# Side-chain substitutions in a minibinder designed against bacterial chorismate mutase

The starting design was an 85-residue, three-helix minibinder set against a largely helical surface of bacterial chorismate mutase. All structures and binding effects described here were inferred by computation rather than observed.

Target sequence: MASPEDCKSLQDVRREIDALDEEIIRLLGRRAGYVHAAARFKTSEEHVAAPDRQAAMMKVRRAWAEREGLSPDVIEDVYRRLVAYFIEREMREWQSPDRAR

Starting binder sequence: SMSVEERIENLLELLEKVQKQLEKAVAESGDEMKKILVKIVKKLKKQLEEAKEKVRRGENSEEVKKKIEHVKKKSTLFLSLYANN

Co-folded model of the target and the binder:
């Protein structure tokens, strides 16, 4: 809503950060939903993408961080934690064999 | 098409590559969440090695076939998630 330059108090800044954090968490929840959706699609052994693709996607995220004036190292670390969490969550859930196809 | 043993070997090769990538990242950062993925990969590799040994011994019961297919599907899921996240 307001830009950082328009804030007239620390209370204004806090309100804007809280709103941004809520949106960030909402988007992460949506991302988790797509990671979960990917688990429904049967990928044959023949169509499994090479592990090198993970590194390529991380390079893109690092470039996005740089464009936004953020440390690529910090953003990469954030994504490595998020990815590990989402993968572990899906692997744990998959071990419950009564799921729908 | 490929034999069951060849399919297991392909999965093992891909998981070994992922393990090396993850262990390098852990050594560089010490991130505890990355260690969770290393544990998953090591467990999958162990289960695939056991499946490969059962195939080599000629075990063909329906129970054994279902266990082998389960491990292959679990490994394929992990590799797909890793490559697409």
């Amino acid at each position: 809503m307001a830009s950082p330059e328009d804030c007239k108090s620390l209370q204004d800044v806090r309100r804007e950060i809280d709103a941004l954090d809520e949106e960030i968490i909402r988007l992460l929840g949506r991302r988790a939903g797509y990671v979960h959706a990917a688990a429904r699609f049967k990928t044959s052994e023949e169509h499994v993408a090479a592990p090198d693709r993970q590194a390529a996607m991380m390079k893109v995220r690092r470039a996005w961080a740089e464009r936004e004036g953020l440390s690529p190292d910090v953003i990469e670390d954030v994504y490595r934690r998020l990815v590990a969490y989402f993968i572990e969550r899906e692997m744990r859930e998959w071990q419950s064999p009564d799921r729908a196809r | 098409s490929m034999s069951v043993e060849e399919r297991i070997e392909n999965l093992l090769e891909l998981l070994e590559k992922v393990q090396k990538q993850l262990e390098k990242a852990v050594a560089e950062s010490g991130d505890e969440m990355k260690k969770i993925l290393v544990k998953i990969v090591k467990k999958l590799k162990k289960q695939l090695e056991e499946a490969k040994e059962k195939v080599r011994r000629g075990e063909n019961s329906e129970e054994v076939k279902k266990k082998i297919e389960h491990v292959k599907k679990k490994s394929t899921l992990f590799l797909s998630l890793y490559a697409n996240n």

Binder helix 1 lay against target P51 and D52, and helix 2 followed the target helix from R80 to E88. Helix 3 covered target I87, M91 and W94 and also reached T43 and V48, while the binder's last residue, N85, hydrogen-bonded to target R31. Each mutant was compared with the incumbent, the best design up to that point.

1. Y82→T/N84→I/N85→W altered the binder's C-terminal end, where Y82 rested on target P51, Q54 and I87, N84 hydrogen-bonded to target R53, and N85 met target R31, R61 and V83. With these substitutions, predicted affinity fell. The mutant could not be placed reliably on the target, so no contacts were available to explain the loss.

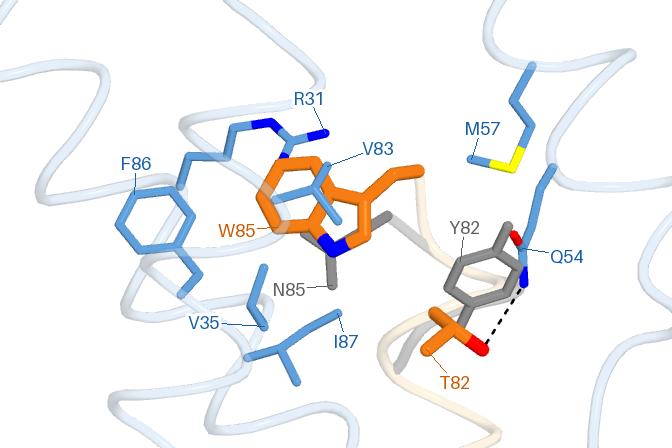
Binder N85→W and Y82→T near target R31, V35, Q54 and I87, with old side chains gray, new ones orange and target residues blue. Dashes in these pictures mark polar contacts in a single prediction; only those that persist from model to model count as bonds in the text.

2. M33→L/K72→I/L77→H replaced a methionine lying on target R81, A84 and Y85, a lysine paired with target E45, and a leucine against target A39, M91 and W94. The combination left modelled binding essentially unchanged. L33 kept only target Y85, I72 had no stable partner, and H77 retained target M91 and W94. New helix 1 contacts with target V48 and P51 may have offset the losses.

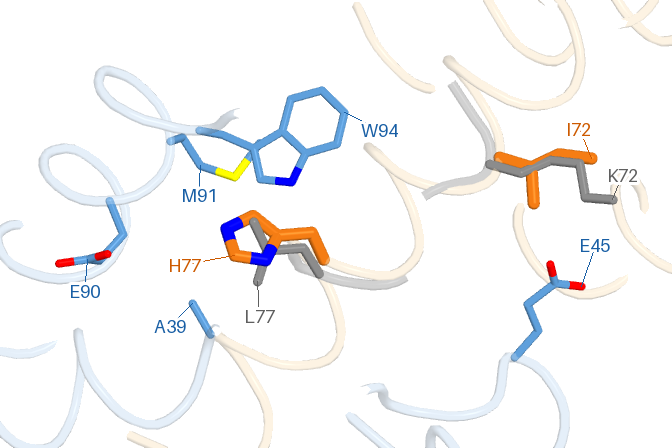
Binder L77→H and K72→I near target A39, E45, M91 and W94.

3. K34→I replaced a helix 2 lysine that lay against the similarly charged target R80. In brief, the prediction was far better, and this mutant became the incumbent. I34 made no lasting contact, which suggested relief of charge repulsion as the cause. The binder also shifted, bringing its V18 onto target H47 and V48.

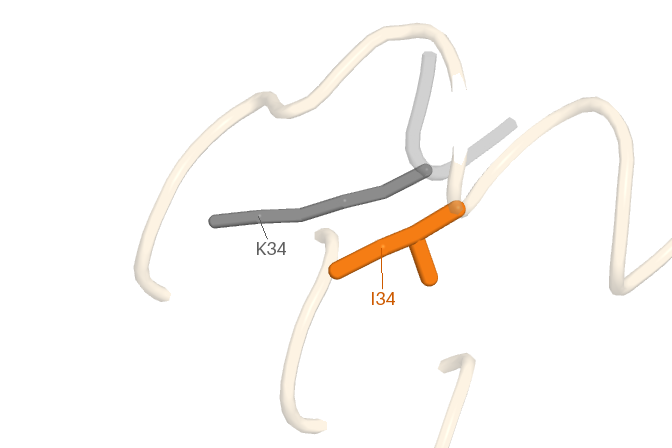
Binder K34→I, with the old binder superimposed on the new pose.

4. S29→T/I68→T/K72→I changed one residue in helix 1 and two in helix 3, none of which consistently touched the target in the incumbent. The computed interaction benefited, and all three were carried forward. Only T29 reached the target, grazing its D77. Another shift brought binder L14 onto target H47 and V48 and may have helped, but no single substitution could be credited.

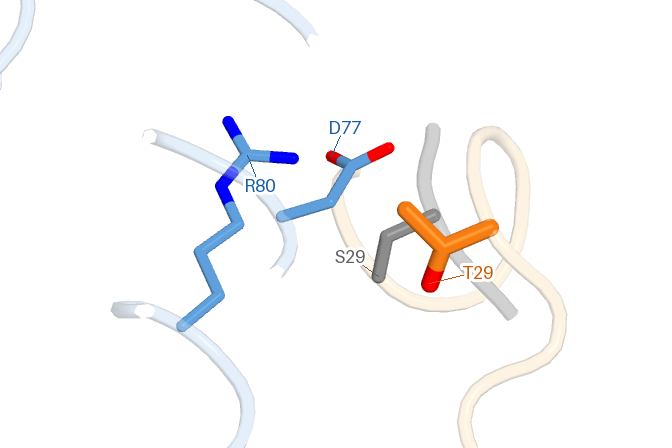
Binder S29→T near target D77 and R80, with the old binder superimposed on the new pose.

5. Y82→S removed the helix 3 ring that now sat against target A50, Q54 and I87. With serine there, predicted affinity fell sharply. S82 only brushed target Q54 and I87, and helix 1 lost contacts as well. The tyrosine probably filled a space between two target segments that serine was too small to span.

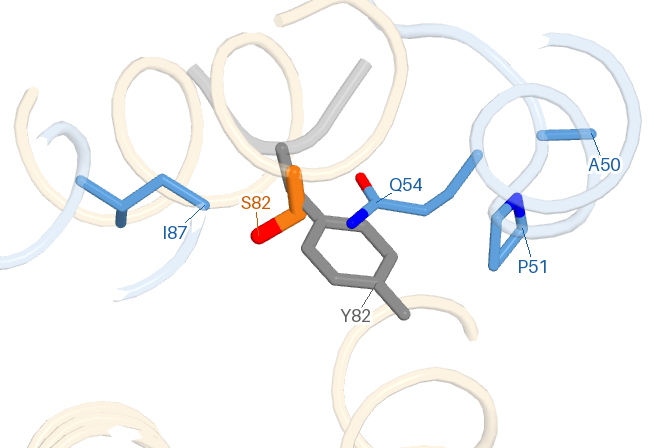
Binder Y82→S near target A50, P51, Q54 and I87.

6. E28→K/I40→M reversed a helix 1 charge paired with target R80 and replaced a helix 2 isoleucine resting on target E88. The pair strengthened predicted binding and joined the incumbent. K28 formed a salt bridge with target D77, against which binder T29 also settled, while the longer M40 reached target M91 as well as E88. Either the new ion pair or the added nonpolar contact could have been responsible.

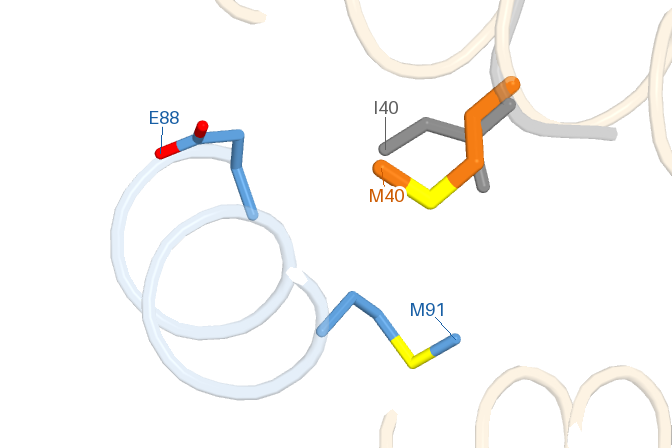
Binder I40→M near target E88 and M91.

7. F78→M exchanged a helix 3 ring, seated on target I87 and M91, for a flexible chain. In a word, the prediction was neutral, and the incumbent stood. M78 touched the same residues, suggesting that this site needed hydrophobic bulk more than aromaticity.

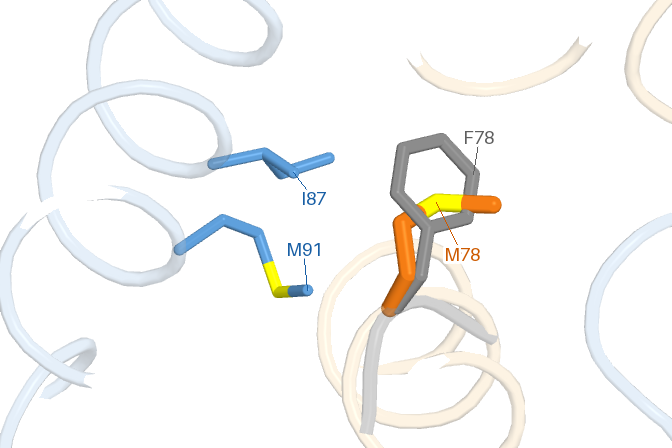
Binder F78→M near target I87 and M91.

8. H70→E placed an acid in helix 3 where histidine had leaned on target W94. The modelled interaction was largely unaffected, and H70 was retained. E70 only skimmed target W94 and S96, so the histidine contact had probably contributed little.

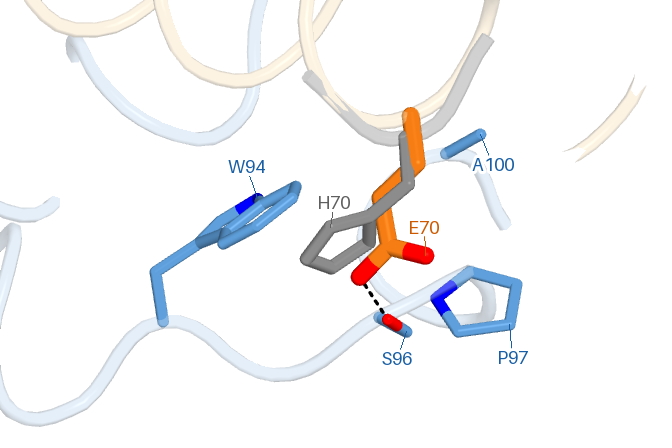
Binder H70→E near target W94 and S96.

9. K66→N removed a charge from a helix 3 position with no regular target partner. With asparagine, expected affinity stayed about where it was, and the lysine was kept. N66 likewise found no partner, consistent with a position outside the interface.

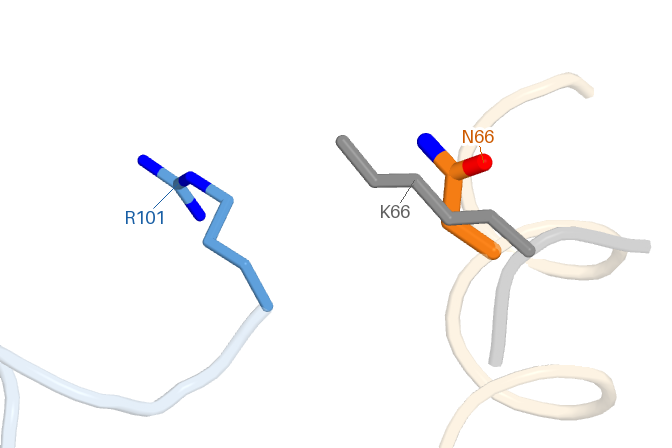
Binder K66→N with target R101.

10. T29→S/M33→A trimmed a threonine touching target D77 and a methionine spread across target R81, A84, Y85 and E88. The substitutions weakened predicted binding. S29 scarcely reached target D77, A33 kept only target R81, and binder K28 switched its salt bridge from target D77 to D73. Reduced coverage of this target helix was a likely cause, although the two effects were not separated.

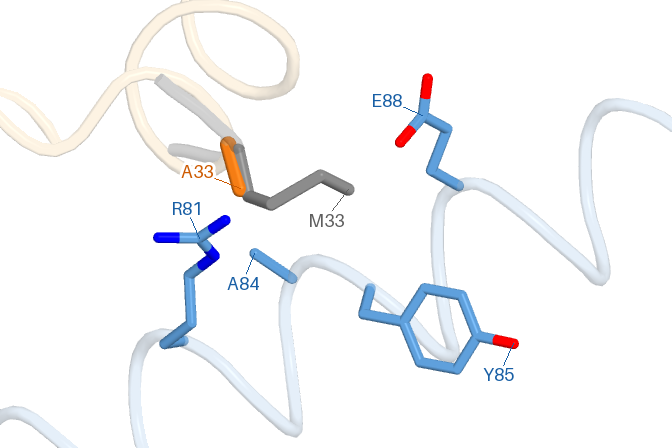
Binder M33→A near target R81, A84, Y85 and E88.

11. Q21→V/K28→W/L81→W replaced a glutamine hydrogen-bonded to the backbone of target P51, the lysine paired with target D77, and a leucine nestled against target I87, E90 and M91. Put briefly, the prediction was far worse. V21 merely grazed target R80, and W28 had no stable partner. W81 gained target V35, including a hydrogen bond to its backbone, and A39, but left I87. These gains apparently could not repay the loss of both polar links from helix 1, though the bulk of W81 may itself have been costly.

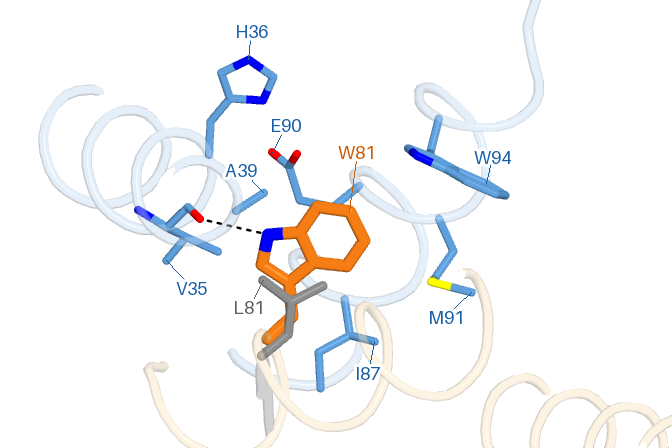
Binder L81→W near target V35, A39, I87, E90 and M91.

12. K73→Y/N85→Y replaced a helix 3 lysine lying on target W94 and the terminal asparagine, which hydrogen-bonded to target R31 and touched target V35 and V83. The computed interaction suffered badly. Y73 kept target W94 and added a hydrogen bond to target K42. Y85 preserved the backbone hydrogen bond to target R31 but lost the side-chain one, and traded target V83 for A38. The terminal change therefore seemed the likelier cause, though it was not tested alone.

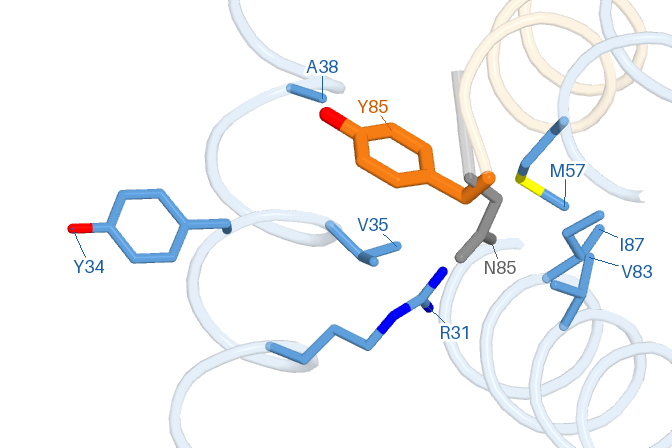
Binder N85→Y near target R31, V35, A38 and V83.

13. L37→F enlarged a helix 2 residue that fitted against target A84, I87 and E88. With phenylalanine, predicted affinity dropped. F37 kept target A84 and I87, but both it and binder M40 lost target E88, and binder L81 parted from target E90 and M91. The ring may have been too large to let its neighbours sit closely.

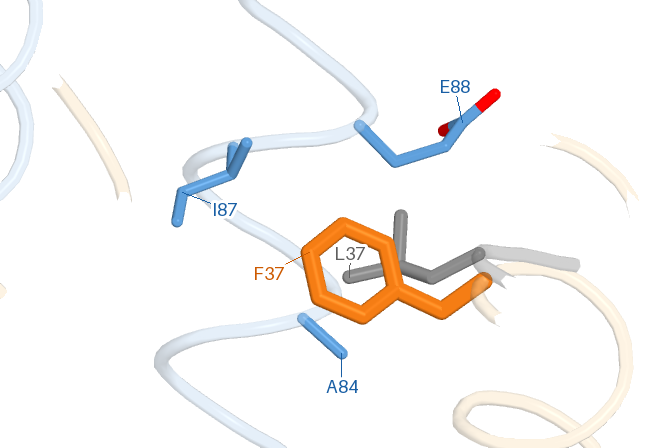
Binder L37→F near target A84, I87 and E88.

14. K73→R exchanged the lysine on target W94 for another long, positive side chain. It left modelled binding about the same and was not adopted. R73 lay on the same tryptophan, presumably offering the ring an equivalent surface.

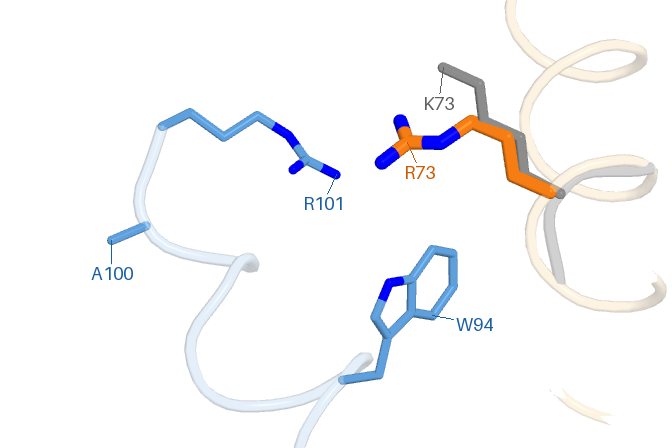
Binder K73→R near target W94, A100 and R101.

15. M40→K/L79→Y altered a methionine touching target E88 and M91 and a helix 3 leucine touching target H47 and A50. Summed up in a word, the prediction was worse. K40 lost target M91 and formed no salt bridge with target E88, despite touching it. Y79 met target V48, A50 and D52 only lightly, and binder Q21 lost its hydrogen bond to target P51. Poorer nonpolar fit at either substituted site could have explained the result.

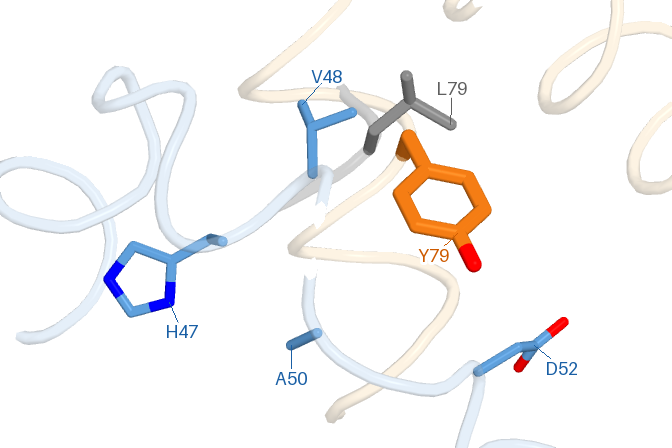
Binder L79→Y near target H47, V48, A50 and D52.

16. K28→E/M33→G/T76→I replaced the lysine paired with target D77, the methionine covering target R81, A84, Y85 and E88, and a helix 3 threonine against target T43 and H47. The predicted interaction suffered. Neither E28 nor I76 held a contact, and G33 hardly reached target R81 and A84. Any of these losses may have mattered, as may glycine's tendency to destabilize helices.

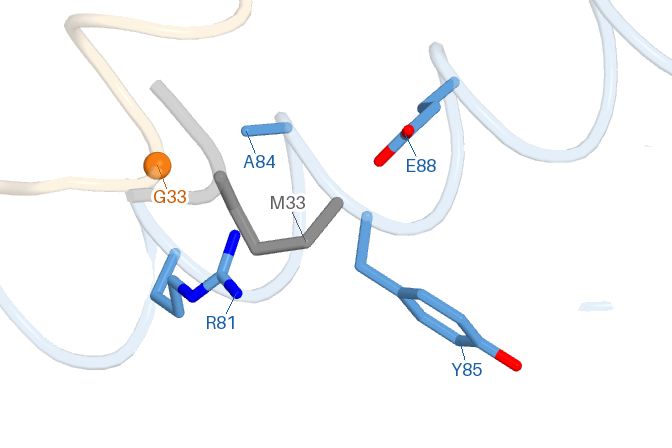
Binder M33→G near target R81, A84, Y85 and E88.

The best design overall was mutant 6, which carried E28→K/S29→T/K34→I/I40→M/I68→T/K72→I relative to the start. It was predicted to bind far better than the starting design, and its interface was modelled with confidence.

Final binder sequence: SMSVEERIENLLELLEKVQKQLEKAVAKTGDEMIKILVKMVKKLKKQLEEAKEKVRRGENSEEVKKKTEHVIKKSTLFLSLYANN

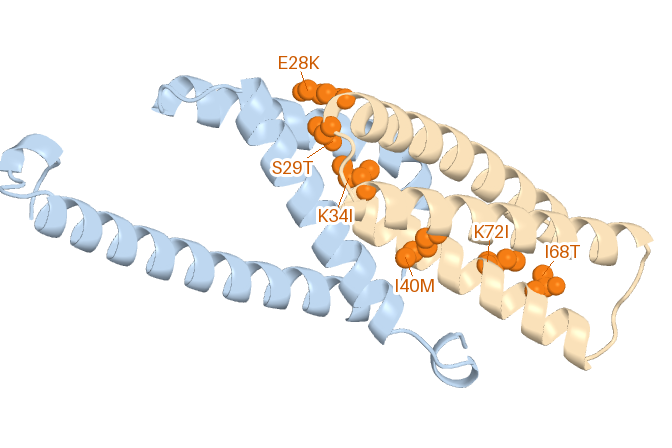
The final complex, with the target pale blue, the binder pale orange and side chains that differ from the start as orange spheres.

Along the target helix bearing D77 and R80, the predictions favored attention to charge. The clearest gain came from uncharged isoleucine in place of lysine at binder position 34, beside target R80. Lysine at 28 and threonine at 29, both facing target D77, were favored only as parts of combinations. The nonpolar interface was best served by a large ring at binder 82, against target A50, Q54 and I87, and by leucine at binder 37, against target A84 and I87.

With less certainty, the combined substitutions supported long nonpolar side chains at binder 33 and 40, leucines at 79 and 81, and hydrogen bonds from binder Q21 and N85 to target P51 and R31, respectively. Binder position 78 accepted either phenylalanine or methionine, and 66, 70 and 73 tolerated the single changes tried. The predictions argued against a positive charge at binder 34, a small residue at 82 or extra bulk at 37, and, more tentatively, against truncating 33 or placing an aromatic ring at 85.